The surface this nanobody covers on the bacterial conjugal transfer protein TrbM has two main parts: a short, charged strand, and a patch of helices and loops where hydrophobic side chains lie among acidic ones. All structures and binding effects described here come from computation, not experiment.

Target sequence: MKNTVITAVLLCAFAAGTAHAEEKADPNDPCVMVLCLAGKLDGSSPVECDPMYKSFMSIRKKNKHGFLPNHTADARKKKLNECPAADAGTVNKIISSFGRLKSF

Starting nanobody: QVQLQESGGGLVQAGGSLRLSCAASGSVRNRAFGGWYRQAPGKQRELLASILGPRFTIYADSVKDRFTISRDNAKNTVYLQINSLKPEDTAVYYCNSLQGESPGTARIYWGQGTQVTVSS

A model of the two together, with the target as the first chain:
Amino acid sequence: MKNTVITAVLLCAFAAGTAHAEEKADPNDPCVMVLCLAGKLDGSSPVECDPMYKSFMSIRKKNKHGFLPNHTADARKKKLNECPAADAGTVNKIISSFGRLKSF
Amino acid sequence: QVQLQESGGGLVQAGGSLRLSCAASGSVRNRAFGGWYRQAPGKQRELLASILGPRFTIYADSVKDRFTISRDNAKNTVYLQINSLKPEDTAVYYCNSLQGESPGTARIYWGQGTQVTVSS
């Protein structure tokens, strides 16, 4: 009659500090989208932002007659405004420059 | 792999200032993208400031007159100067960095957080 088990305890030290400090960026995150597009206004287009540029451009409104620039700009503005920290002036500049585009 | 380390938090009186640091190490691409966030207990993490390139910055309206983001490329470090602190600024402050992973995807790296506590 002996020893149930003691060995499993040593495996519980998982928090080495750094292994859980990363995640896949969500291209639809409105706050990251604002940051990437604001940088693009200022001539900074790092490759890390390419998914966010693509996601922003994929927001499109159209009808049977084609692309609707003003409805598209409104939809894109609503998306950017989902970021609570987005500055209204910055969002307006982004939409003024990019909100009606079919592509970059 | 990228690792971020925040520092410079602590206990401070209302009206005081702190300088937070975000040091990056590991396989860091030479990118200027860095962001500062905070999270109070029971609340969502909120964006405070980001820096892209040498001078492009964006701030949340709630902090833009009190907080300043900056960077030192030689040290791979992004800073957040937080002035005129209020008790409602009490939170854990996090930095992040956006890094490209593959065509069409990116990865966010986060620091562990540094506590800022503002007493009245």

Residues are numbered sequentially along each chain, not by an antibody scheme, and belong to the binder unless marked as the target's. Each mutant is compared with the parent sequence, the best design so far.

In CDR2, S50 rests against target L35, while R107 in CDR3 forms a salt bridge with target E22. What does S50->R/R107->K do?

Result: The mutant is predicted to weaken binding and is dropped. It has no reliable modelled pose. Since lysine keeps the positive charge, the likelier problem is a long, charged arginine beside hydrophobic target L35.

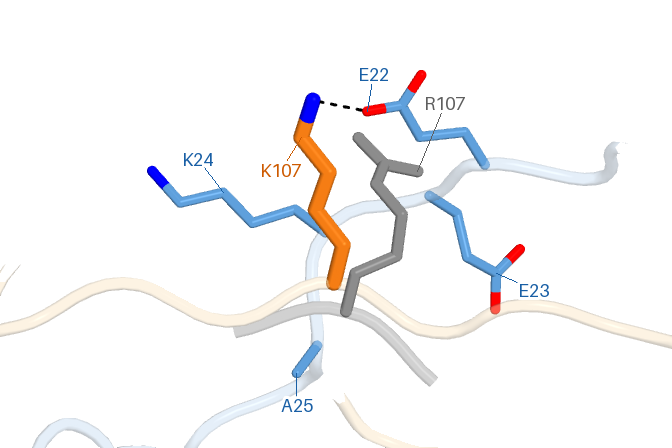
R107->K beside target E22 to A25, with the old side chain gray, the new one orange and target residues blue. Here and below, any dashes link polar atoms that lie close in one sampled model; the description keeps to bonds found in a majority of the models.

L52 in CDR2 lies against target P46, and G100 in CDR3 makes a backbone hydrogen bond to target E48. How does L52->T/G100->A fare?

Result: Predicted binding is about the same, so the parent sequence stays. T52 only grazes target G39 and A100 contacts target E48 without the hydrogen bond, while A106 and R107 pick up target E48 and E23, respectively. Gains and losses may cancel.

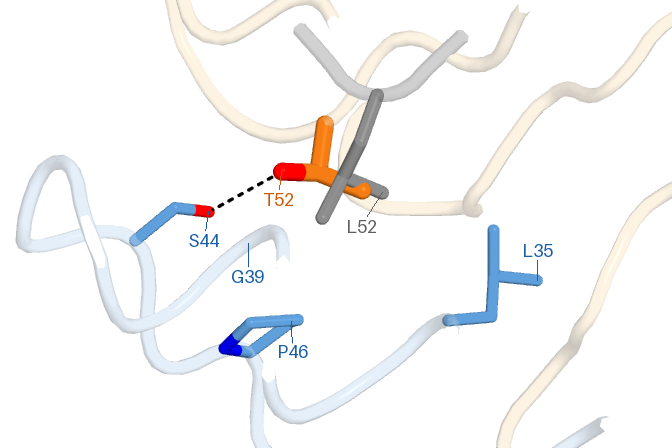
L52->T among target L35, G39, S44 and P46.

What follows from G100->I/R107->V, which replaces the glycine bonded to target E48 and the arginine paired with target E22?

Result: This pair is computed to be unfavorable. I100 meets target V47 and E48, and V107 still touches target E22, but the backbone bond and salt bridge disappear, as does the hydrogen bond from framework W110 to target E23. The new packing apparently fails to repay those polar losses.

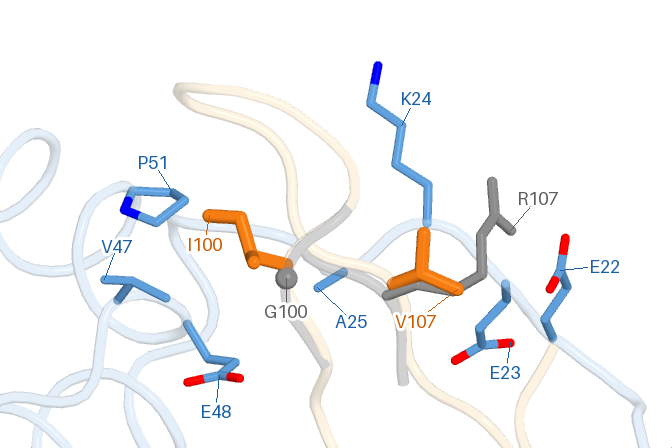
R107->V and G100->I with target E22 to A25, V47, E48 and P51.

Within CDR2, G53 skims target S44 and F56 leans on target A38. What is the effect of G53->R/F56->P?

Result: The computed effect is neutral. R53 hardly reaches target P46, P56 keeps the contact with target A38, and W110 loses its packing against target E23. The aromatic ring at 56 seems dispensable.

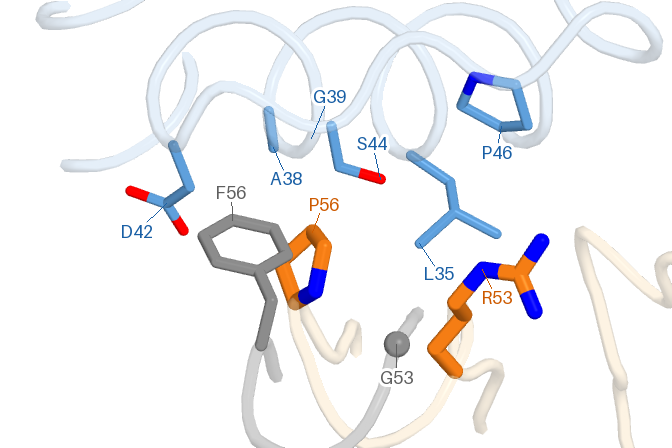
F56->P and G53->R near target A38, D42, S44 and P46.

In CDR3, G104 brushes target P51, and A106 hydrogen-bonds to target A25, backbone to backbone. How does G104->V/A106->W compare?

Result: It is predicted to weaken binding greatly, and the complex cannot be placed with confidence. Tryptophan may be too bulky for the backbone pairing, or valine may deny the loop a bend that glycine allows.

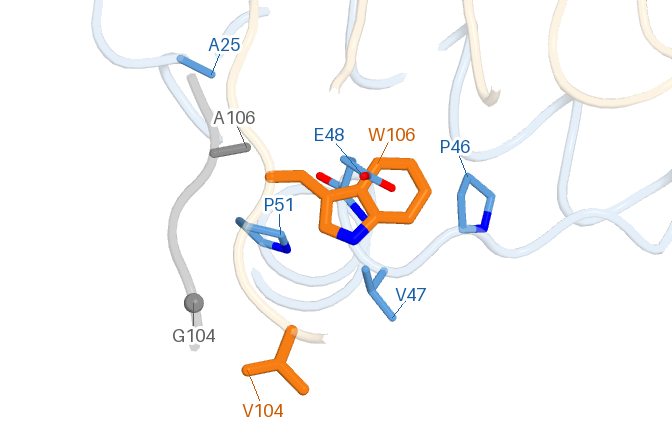
A106->W and G104->V, laid onto the parent's pose, with target A25, P46, V47, E48 and P51.

L52 contacts target P46, and Y109 in CDR3 contacts target E22. What comes of L52->I/Y109->V?

Result: Modelled binding hardly moves. I52 reaches target L35 as well as P46, and V109 stays against target E22. Framework L4 gains a backbone hydrogen bond to target H20, while W110 loses packing on target E23. Position 109 appears not to need a ring.

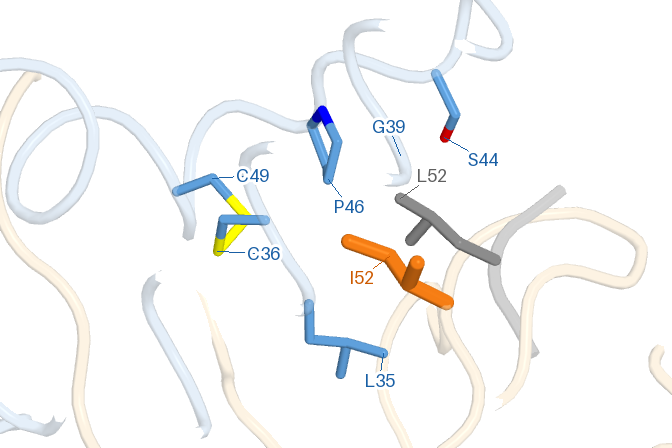
L52->I among target L35, C36, G39, P46 and C49.

S50 sits against target L35, while I108 in CDR3 pairs its backbone with target E23 and touches target A25. What happens with S50->G/I108->A?

Result: The pair is predicted to strengthen binding and becomes the parent sequence. G50 has only faint contact with target L35, and A108 keeps both interactions. A32 takes over from G100 in making a backbone hydrogen bond to target E48, L52 reaches target C49, and A106 meets target E48. Smaller side chains may let the loops settle more snugly, though neither replacement can be credited alone.

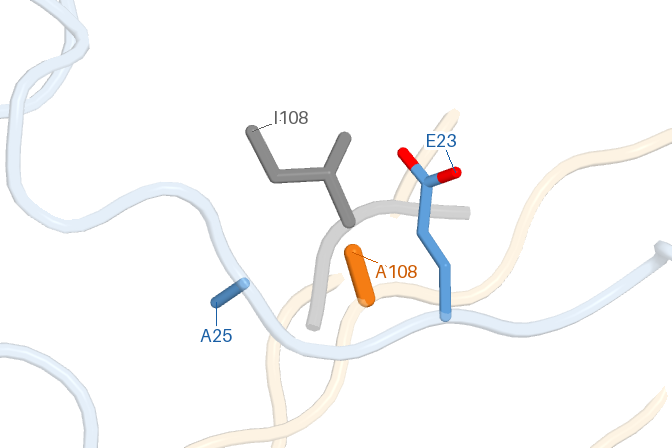
I108->A beside target E23 and A25.

R31 in CDR1 now makes only glancing contact with target E48, and R107 retains its salt bridge to target E22. What does R31->K/R107->P do?

Result: It is computed to be strongly unfavorable, with no trustworthy pose. Proline is the likelier cause: it restricts the backbone between residues 106 and 108, both of which hydrogen-bond to the target's main chain.

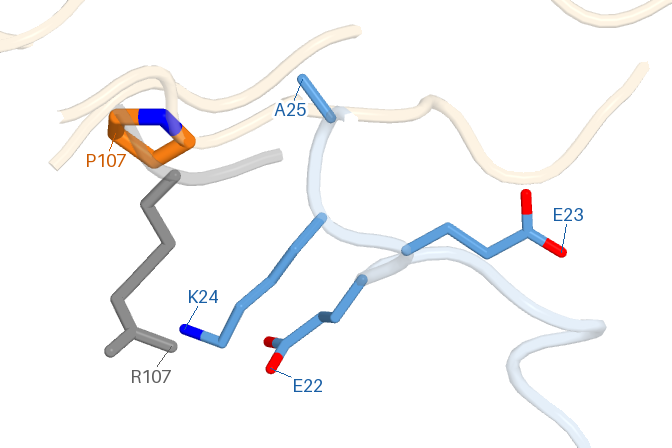
R107->P beside target E22 to A25.

F33 in CDR1 nestles against target V32 and L35, and R107 pairs with target E22. How does F33->V/R107->I turn out?

Result: This mutant is computed to be favorable, and both replacements are carried forward. V33 contacts target P46, and I107 lies against target E23. F56 gains target L35, L98 gains target A25, and L52 loses target C49, while the backbone bond to target E48 returns from A32 to G100. The salt bridge is evidently not essential. Isoleucine's preference for extended backbones may help, but the similar valine appeared in an unfavorable pair, so the repacking around 33 may matter as much.

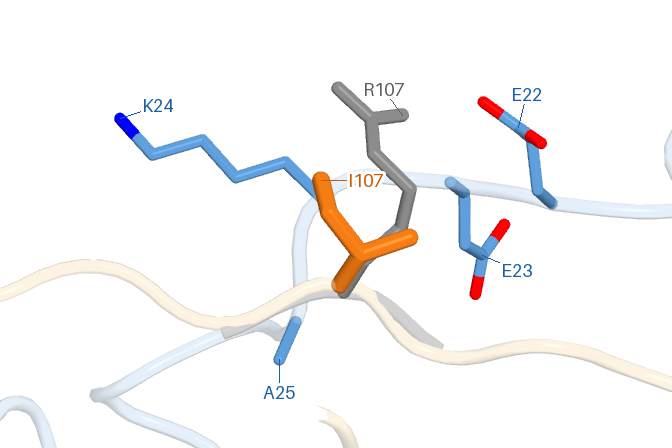
R107->I beside target E22 to A25.

R29 in CDR1 and Q99 in CDR3 just graze target V47 and E48, respectively. What is expected of R29->L/Q99->Y?

Result: Predicted binding is essentially unchanged, and the parent sequence stands. L29 makes no lasting contact and Y99 still only skims target E48, suggesting that both positions are peripheral.

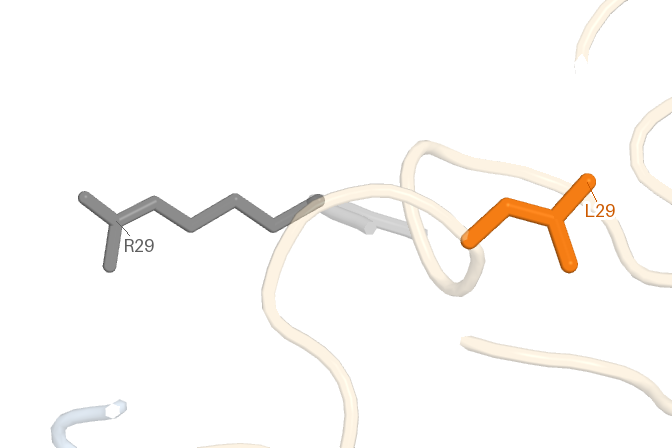
R29->L, with the parent laid onto the mutant's pose and no target residue near enough to draw.

L52 now touches target L35, C36, G39, S44 and P46. A106 bonds to the backbone of target A25 and rests on target E48. What about L52->I/A106->G?

Result: These replacements are predicted to weaken binding. I52 loses target S44, and G106 keeps its backbone bond but leaves target E48. Also gone are the contacts of F56 with target L35 and L98 with target A25, and the G100 bond to target E48. Since L52->I was tolerated earlier, suspicion falls on glycine, which may loosen CDR3.

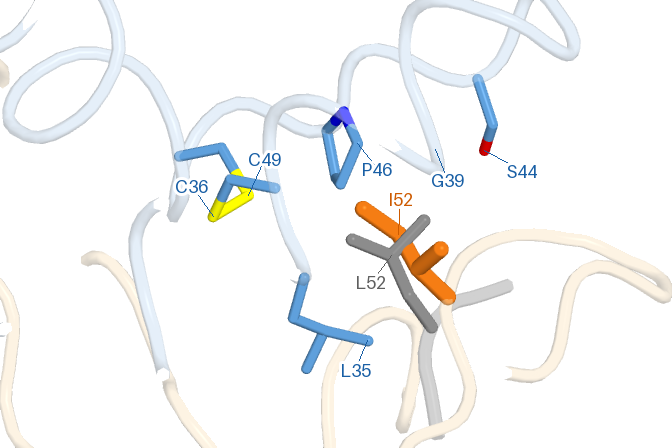
L52->I with target L35, C36, G39, S44, P46 and C49.

L52 occupies that same site between target L35 and P46, and F56 lies on target L35 and A38. What does L52->V/F56->T bring?

Result: The mutant is predicted to strengthen binding greatly and becomes the parent sequence. V52 retains target L35, G39 and P46. T56 fits against target A38, G39 and D42 and hydrogen-bonds to that aspartate, while V33 gains target C49. A hydroxyl can satisfy a carboxylate as phenylalanine cannot, and the smaller pair probably fits the helix more closely, though their contributions are not separated.

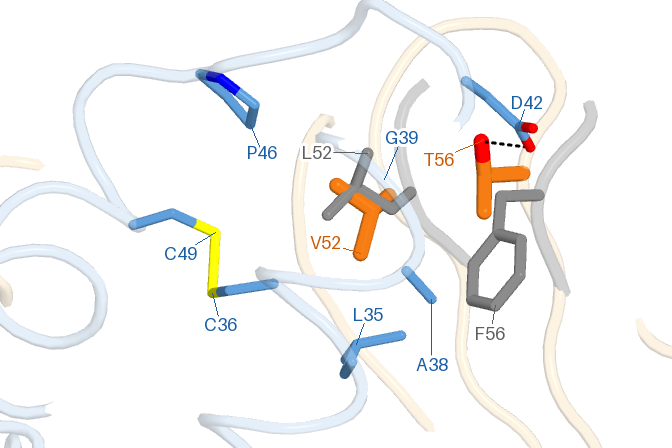
L52->V and F56->T with target L35, A38, G39, D42 and P46.

A32 in CDR1 lightly touches target P46 and E48, and G100 now only brushes target E48. How does A32->P/G100->L fare?

Result: It is computed to be roughly neutral and is not kept. P32 settles on target P46 and E48, and L100 on target V47 and E48, but V33 and A106 both lose target E48. Contact seems to be redistributed rather than added.

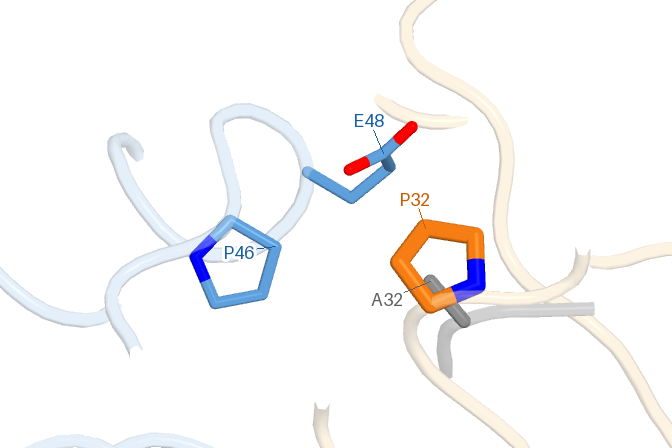
A32->P beside target P46 and E48.

G50 and G53 scarcely contact target L35 and S44, respectively. What changes with G50->A/G53->D?

Result: Predicted binding stays level. A50 meets target L35, D53 makes a backbone hydrogen bond to target S44, N30 reaches target V47, and R31 and A32 form backbone bonds to target E48. These gains may be offset because V33 leaves target P46 and C49, and V52 leaves target G39.

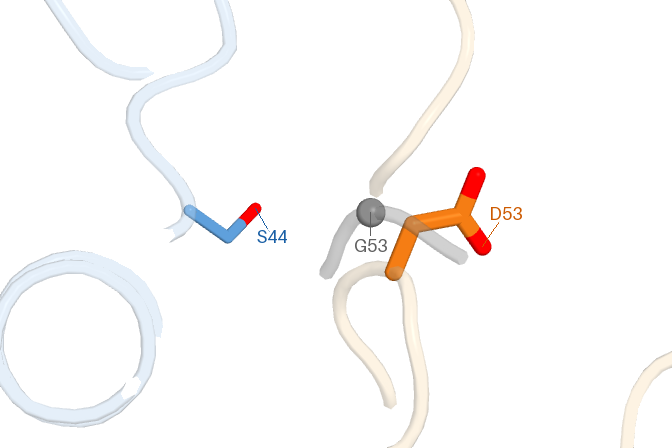
G53->D beside target S44.

A32 skims target P46 and E48, while A106 bonds to target A25 and touches target E48. What is the outcome of A32->P/A106->V?

Result: No clear change in binding is computed. P32 rests on target P46 and E48, and V106 keeps the backbone bond while touching target A25, E48 and P51. V33 loses target E48, and framework D61 meets the like-charged target D87. Valine appears to fit at 106 without a net benefit.

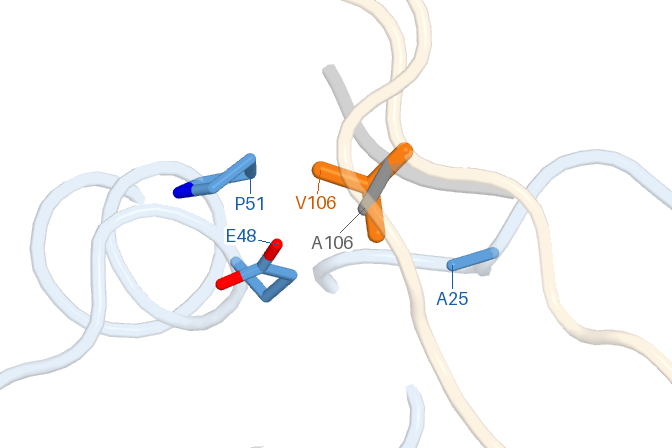
A106->V with target A25, E48 and P51.

V33 sits against target P46, E48 and C49, and I107 against target E23. How does V33->N/I107->Y compare?

Result: The combination is computed to be unfavorable. N33 hydrogen-bonds to target E48 in place of valine's packing, Y107 shifts to target E22 and K24, and L98 loses target A25. A surface hydrogen bond may be poor compensation for nonpolar contact, though tyrosine could also contribute.

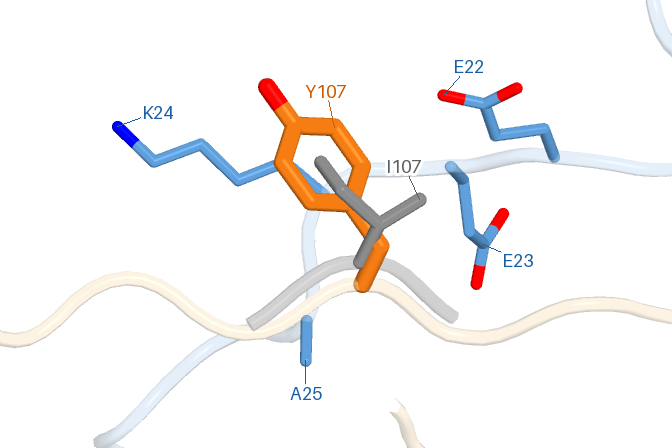
I107->Y beside target E22 to A25.

G34 in CDR1 just reaches target L35, and A108 pairs with the backbone of target E23 while touching target A25. What does G34->R/A108->L do?

Result: Weaker binding is predicted. R34 finds no stable partner on the target, and L108 keeps alanine's interactions. L98 moves from target A25 to M52, and V33 loses target C49. Added bulk may displace neighboring residues, consistent with the earlier gain when 108 became smaller.

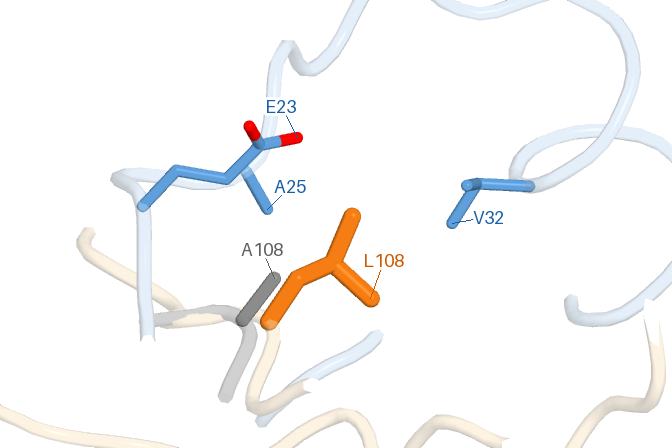
A108->L with target E23, A25 and V32.

G100 grazes target E48, and A106 touches that glutamate while bonding to target A25. What follows from G100->L/A106->V?

Result: Computed binding is much like that of the parent sequence, which is retained. L100 contacts target V47, and V106 keeps its backbone bond and touches target A25, E48 and P51, but L98 loses target A25. As in the other mutants carrying these replacements, extra contact here seems to add little.

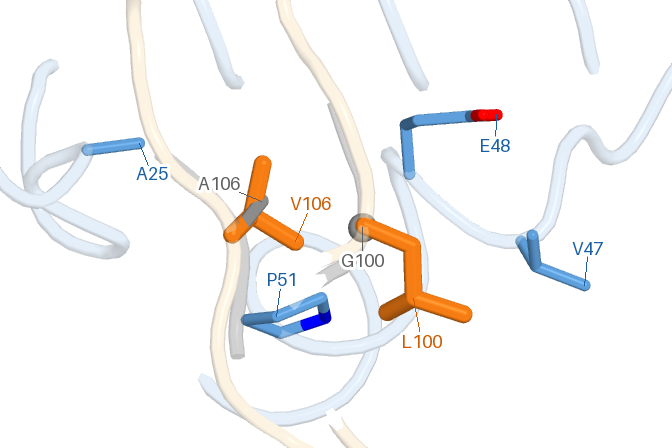
A106->V and G100->L with target A25, V47, E48 and P51.

The best design overall carries F33->V/S50->G/L52->V/F56->T/R107->I/I108->A. Its interface is modelled with confidence, and it is predicted to bind far more strongly than the starting nanobody.

Final sequence: QVQLQESGGGLVQAGGSLRLSCAASGSVRNRAVGGWYRQAPGKQRELLAGIVGPRTTIYADSVKDRFTISRDNAKNTVYLQINSLKPEDTAVYYCNSLQGESPGTAIAYWGQGTQVTVSS

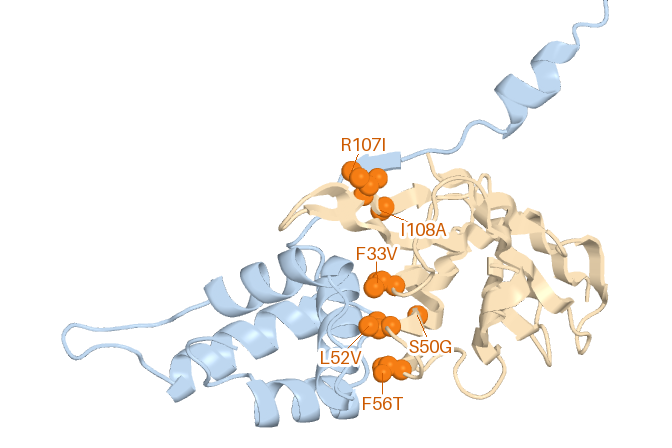
The whole final complex, with the target pale blue, the binder pale orange and side chains that differ from the start as orange spheres.

Along the target's strand, the predictions favor backbone pairing: A106, A108 and W110 bond to target A25, E23 and A21, supported by L98 on target A25 and E48, and by Q1 and Y109 at target E22. Alanine or valine suits 106, alanine suits 108, and isoleucine serves at 107 without a salt bridge.

On the helical patch, they favor compact side chains: valine at 33 and 52 around target P46, glycine or alanine at 50, and threonine at 56, where it can hydrogen-bond to target D42. L47 and I58 supply hydrophobic contact with target C31 and L35.

Because the replacements come in pairs, the warnings are inferences. The predictions argue against proline at 107, tryptophan or glycine at 106, a larger residue at 108, arginine at 34 or 50, and asparagine at 33. Enlarging peripheral residues near target V47 and E48 brings no predicted gain, so the favored binder keeps its backbone pairing intact and meets the helices with small, close-fitting side chains.